The surface covered by this binder was a helical patch on a DUF86 domain-containing protein from the Bacteroidota/Chlorobiota group, where leucines and a valine lay among charged and polar side chains. The binder was a 118-residue nanobody, and residues are numbered sequentially along each chain.

Target sequence: MFEEEEESNKVKKSALFIKANEIYVLVSKIASLIPEEDSLLSSFRDIIIEDAFTICSKVAGAYNSDIYEVRMESAVLIRKAALDLKLQYHNLKAFEFREIEYYPLIIGHIEEFRLLFLDWVDTFDETDKLEDEWGLFS

Starting nanobody: EVQLVESGGGLVQPGGSLRLSCAASGYTSSIFLMGWYRQAPGKGREFVAAITTSGNTAYADSVKGRFTISRDNSKNTVYLQMNSLRAEDTAVYYCAADRLKGPLMDYWGQGTQVTVSS

In silico complex, binder last:
Amino acid sequence: MFEEEEESNKVKKSALFIKANEIYVLVSKIASLIPEEDSLLSSFRDIIIEDAFTICSKVAGAYNSDIYEVRMESAVLIRKAALDLKLQYHNLKAFEFREIEYYPLIIGHIEEFRLLFLDWVDTFDETDKLEDEWGLFS
Amino acid sequence: EVQLVESGGGLVQPGGSLRLSCAASGYTSSIFLMGWYRQAPGKGREFVAAITTSGNTAYADSVKGRFTISRDNSKNTVYLQMNSLRAEDTAVYYCAADRLKGPLMDYWGQGTQVTVSS
Repeated sequence: MFEEEEESNKVKKSALFIKANEIYVLVSKIASLIPEEDSLLSSFRDIIIEDAFTICSKVAGAYNSDIYEVRMESAVLIRKAALDLKLQYHNLKAFEFREIEYYPLIIGHIEEFRLLFLDWVDTFDETDKLEDEWGLFS
Repeated sequence: EVQLVESGGGLVQPGGSLRLSCAASGYTSSIFLMGWYRQAPGKGREFVAAITTSGNTAYADSVKGRFTISRDNSKNTVYLQMNSLRAEDTAVYYCAADRLKGPLMDYWGQGTQVTVSS
């Protein structure tokens, strides 16, 4: 299902997407402080950027979907990316990222996102289920 | 097009307190994050504390438990309450602000001197 321009504009105004975008922007700014020449830190840089992008892209793709399985599958991927993003604090700290003291800002934004996410998940309607030939949502 | 004005610096004895203020003016609706940095003589500028418009905070380990950052969104003003001050807190304190777009902390104030000495 392709997202149309009107639906794209509606999701971009949602509190859920706005917070996801704030996480992505903040992660991108903090990741830019990770030295490129440090191979261990730079791999963590790529991971946190990818996790933040996943949150944004999955919100954008699923927010207006009518299909329960699509919304729930995206929600599971969003939750994983958000949890992984929070936990990355420990790796960056252990490998002595100089600017680690900014990372609590990301964690705080993830918590705000989580509260909005709960409101979004509460809208999922199981009566909109489709048969899943892989057996995950039956 | 954002201007930041710090105030509240001064001379204080060890163990004392100061409250710094930073008033933002201009196109303040674009501000996403505000914070405090400091620079002691002979050292680089270091992060002290930051606060988002929603109230999420971060602190340098050296100031946790002694300093508190807070924000009055209605006045576009950020405060740094500094308690239990030590000689090593002596520095020029800079207010900084960040827009949603652009590099981290792309607006800076002129700085206010904090001196902790007996």

All structures and binding outcomes here were computational estimates, and none was measured.

At the start, the nanobody's CDR2 loop lay against target P104, L105, G108, H109 and E112, while CDR3 gathered around target V25, K29 and Y102. F32 of CDR1 rested on target E22, L26 and H109, and the framework met target E101 and Y102. Each mutant was made from, and compared with, the best design so far, called the parent sequence.

## Mutant 1: S30->G/N56->V

In terms of binding the target, S30->G/N56->V was predicted to make the binder far superior to the starting sequence. In CDR2, N56 had touched target G108 and hydrogen-bonded to E112. Valine gave up that bond but nestled against L105, G108, H109 and E112, and binder T52 and S54 gained hydrogen bonds to target H109. Farther away, binder L100 gained a backbone bond to target K29, while binder Y37 and D98 lost some packing.

Position 30 in CDR1 had no lasting target contact before or after. The nonpolar fit of valine was therefore the likelier explanation, although neither change was tested alone. Both were carried forward.

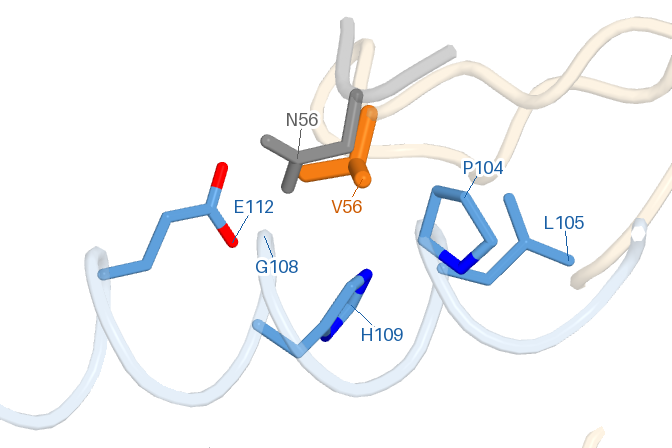
N56->V is shown with the old side chain in gray, the new one in orange, and target P104, L105, G108, H109 and E112 in blue. Throughout, dashed lines are the polar contacts of just the one model drawn; some don't hold up in repeat predictions, and the text doesn't count them.

## Mutant 2: S54->N

When we introduced S54->N, what we saw was much looser predicted binding. The CDR2 serine had hydrogen-bonded to target H109 and E112. Asparagine may have been too long for that space, but the mutant could not be placed reliably on the target, so its contacts were unknown. S54 stayed.

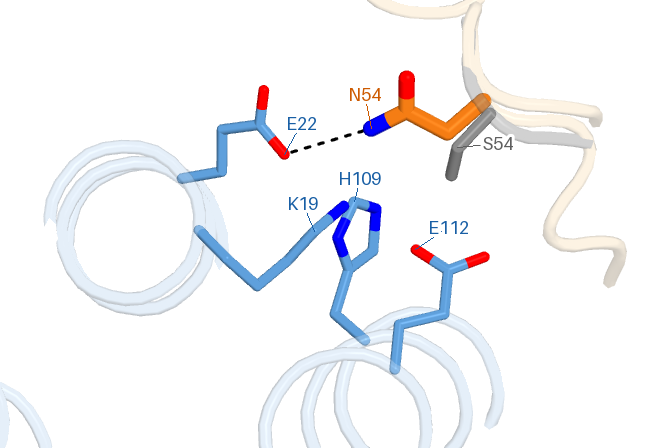
S54->N is shown beside target K19, E22, H109 and E112.

## Mutant 3: S54->T

Predicted affinity for the S54->T variant went down sharply. Threonine kept the hydrogen bond to target E112 but lost the one to H109, and renewed packing of binder D98 against target K29 did not compensate. The added methyl group may have crowded the site and turned the hydroxyl away. The change was dropped.

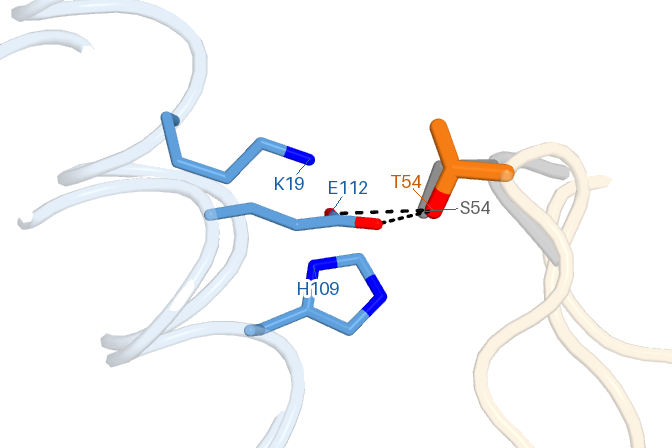
S54->T is shown with target K19, H109 and E112.

## Mutant 4: T52->I/Y59->I

For binding the target, T52->I/Y59->I was expected to make the binder inferior to the parent sequence. In CDR2, I52 lay against target L105 and H109 but had no hydroxyl to bond with the histidine. Binder S54 and V56 also lost their hold on H109, and binder F32 came away from target L26. Y59 had only grazed target E101, and I59 made no lasting contact. This pointed toward position 52, though the pairing left the cause open. Neither change was kept.

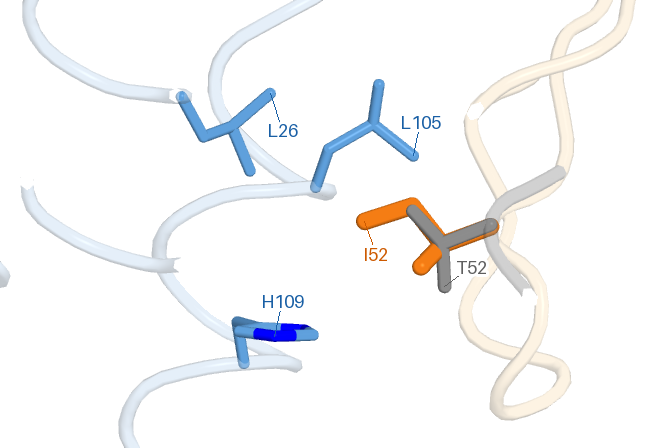
T52->I is shown with target L26, L105 and H109.

## Mutant 5: D98->W/L104->W

Introducing D98->W/L104->W gave looser modelled binding. In CDR3, W98 traded a salt bridge with target K29 for packing against V25, L26 and K29, while W104 met the same K29, L33 and Y102 as leucine had. Hydrogen bonds from binder R99 to target K29 and from binder S54 to target H109 disappeared, as did the contact of binder F32 with target L26. Extra aromatic surface apparently did not repay these losses, and the pair was discarded.

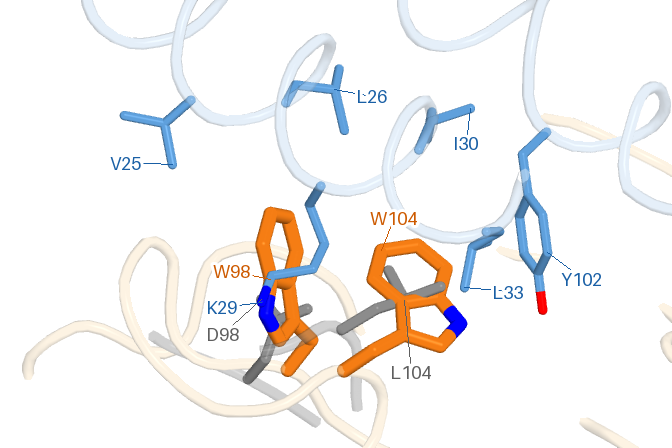
D98->W/L104->W is shown among target V25, L26, K29, I30, L33 and Y102.

## Mutant 6: T53->S

Predicted affinity for the T53->S variant went up. Neither residue at this CDR2 position held a target contact, so the contacts did not explain the gain. Removing a branched side chain between binder T52 and S54 might have eased the loop's shape. S53 joined the parent sequence.

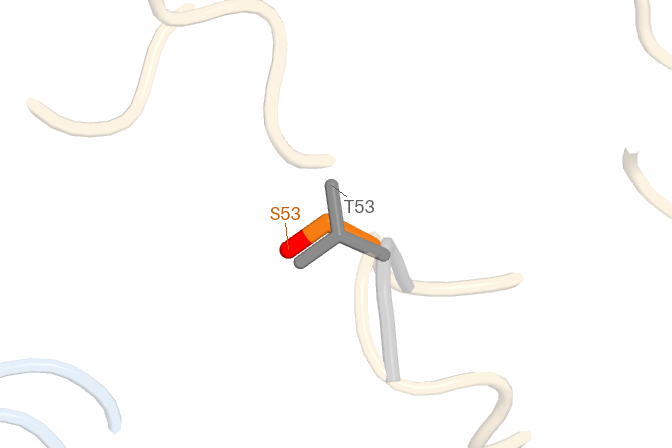
T53->S is shown with no target residue near enough to draw.

## Mutant 7: V56->I

In terms of predicted binding, V56->I made the binder far inferior to the parent sequence. Isoleucine touched target L105, G108, H109 and E112 just as valine had, so no lost contact accounted for the drop. One possibility was that valine already filled the space, leaving no room for another carbon. V56 remained.

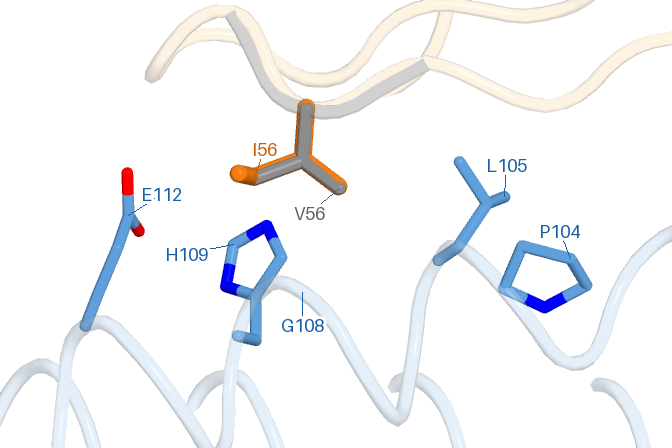
V56->I is shown against target P104, L105, G108, H109 and E112.

## Mutant 8: K101->N

When we introduced K101->N, we saw tighter computed binding. The CDR3 lysine had made no stable contact, and asparagine only brushed target V25, too little to explain the result. Removing a positive charge from a loop near target K29 may have helped. N101 was carried forward.

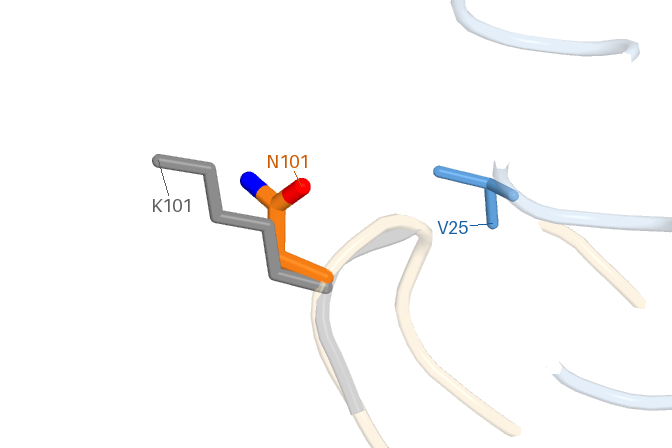
K101->N is shown near target V25.

## Mutant 9: V56->Y

Predicted affinity for the V56->Y variant fell steeply. Tyrosine still met target G108, H109 and E112 but left L105, which binder T52 picked up. Binder S54 lost its hydrogen bonds to target H109 and E112 and bonded to K19 instead. The large ring seemed to disturb its CDR2 neighbours, and it was not kept.

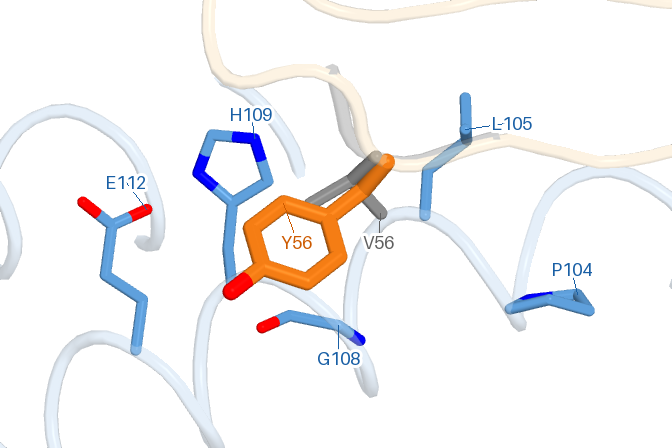
V56->Y is shown with target P104, L105, G108, H109 and E112.

## Mutant 10: T52->V

As a binder of this target, the T52->V mutant was predicted to be inferior to the parent sequence. Valine has nearly the shape of threonine, with a methyl in place of the hydroxyl. It touched target L105 and H109, but both it and binder S54 lacked the former hydrogen bonds to H109, and binder F32 exchanged target H109 for K29. This echoed I52 and suggested that the hydroxyl mattered more than added nonpolar contact. T52 stayed.

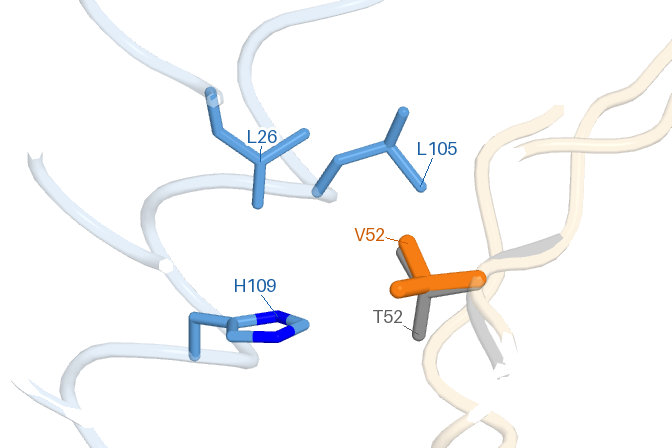
T52->V is shown beside target L26, L105 and H109.

## Mutant 11: N101->G

With N101->G introduced, modelled binding held about steady. Glycine lost the faint contact with target V25 at no clear cost. The earlier gain at this position thus probably owed more to removing lysine than to adding asparagine. The parent sequence kept N101.

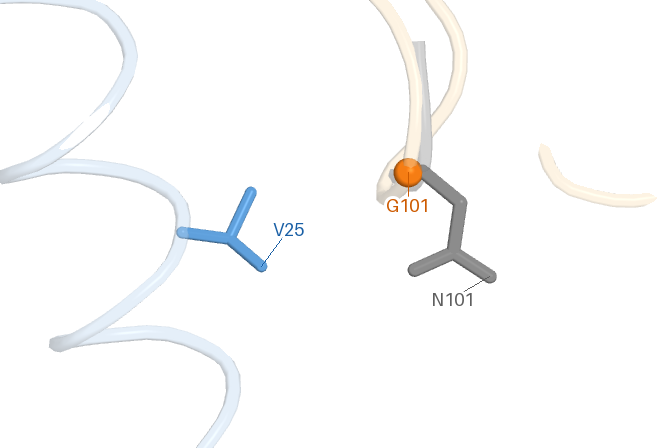
N101->G is shown near target V25.

## Mutant 12: R99->D

Predicted affinity for the R99->D variant stayed about the same. This CDR3 residue hydrogen-bonded to target K29 through its backbone, and aspartate did likewise, which probably explained why reversing the charge mattered so little. New contacts from binder F32 and L100 to the same lysine brought no clear benefit, and R99 was retained.

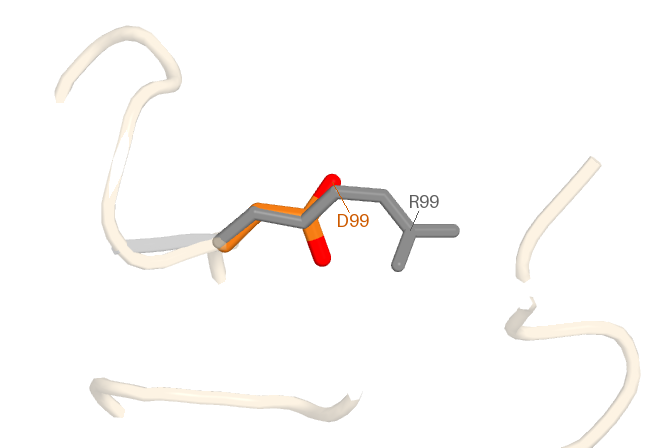
R99->D is shown with no target residue close enough to appear.

## Mutant 13: L104->I

In terms of binding the target, L104->I was expected to leave the binder on par with the parent sequence. Both isomers at this CDR3 position rested on target K29, L33 and Y102, and binder T52 added a contact with target L105. The site appeared to accept either branching pattern. L104 stayed.

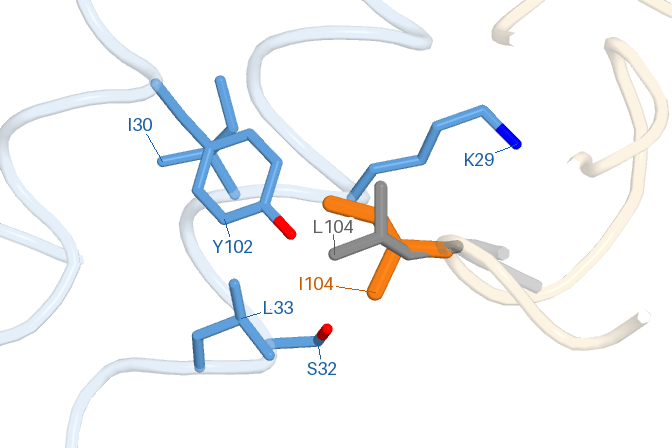
L104->I is shown among target K29, I30, S32, L33 and Y102.

## Mutant 14: V56->F

When we introduced V56->F, what we saw was looser predicted binding. Like tyrosine, phenylalanine lost target L105, and binder S54 switched from target H109 and E112 to K19. Binder A58 also came away from target P104. Excess bulk again seemed likely, though size alone could not explain why this ring cost less than isoleucine. The change was dropped.

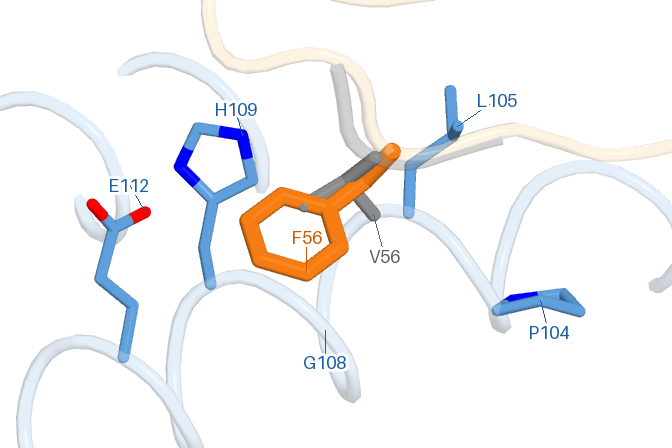
V56->F is shown against target P104, L105, G108, H109 and E112.

## Mutant 15: S54->G

Predicted affinity for the S54->G variant went down. Without the hydroxyl, the hydrogen bonds to target H109 and E112 vanished, leaving only a glancing contact with E112. The penalty was milder than for asparagine or threonine, hinting that a gap was easier to bear than crowding, although those mutants had an earlier parent sequence. S54 was retained.

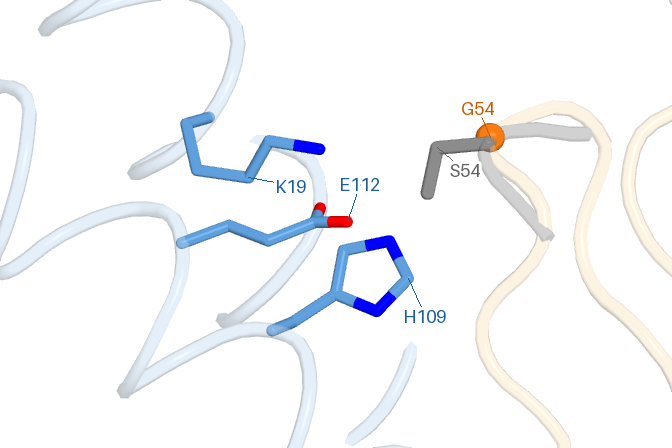
S54->G is shown with target K19, H109 and E112.

## The resulting design and what the target favored

The best design was mutant 8, which carried S30->G/T53->S/N56->V/K101->N. It was predicted to bind far better than the starting nanobody, and its interface was modelled with confidence.

Final sequence: EVQLVESGGGLVQPGGSLRLSCAASGYTSGIFLMGWYRQAPGKGREFVAAITSSGVTAYADSVKGRFTISRDNSKNTVYLQMNSLRAEDTAVYYCAADRLNGPLMDYWGQGTQVTVSS

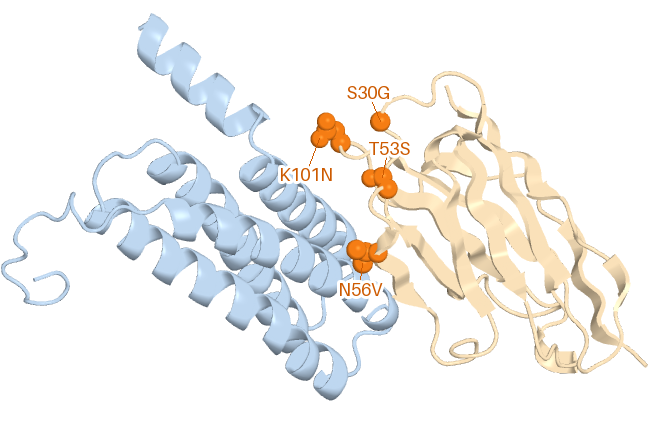
The whole final complex is shown with the target in pale blue, the binder in pale orange, and side chains that differ from the start as orange spheres.

The predictions favored small, closely fitted side chains in CDR2: threonine at binder position 52 to hydrogen-bond with target H109, serine at 54 to bridge target H109 and E112, and valine at 56 to sit against target L105, G108, H109 and E112. They disfavored removing either hydroxyl or enlarging residue 54 or 56, even by one carbon. Serine was preferred to threonine at binder position 53, despite making no steady contact.

Around target K29, the favored design offered a salt bridge from D98, backbone hydrogen bonds from R99 and G102, and a medium aliphatic side chain at 104. Paired tryptophans at binder positions 98 and 104 were disfavored, position 99 accepted either charge, and a small neutral residue at 101 fared better than lysine. Binder F32, Y37 and F47 supplied aromatic contacts with target E22, L26, H109, E101 and Y102, but were never varied. Overall, the predictions favored compact packing that left the polar contacts to target H109, E112 and K29 intact.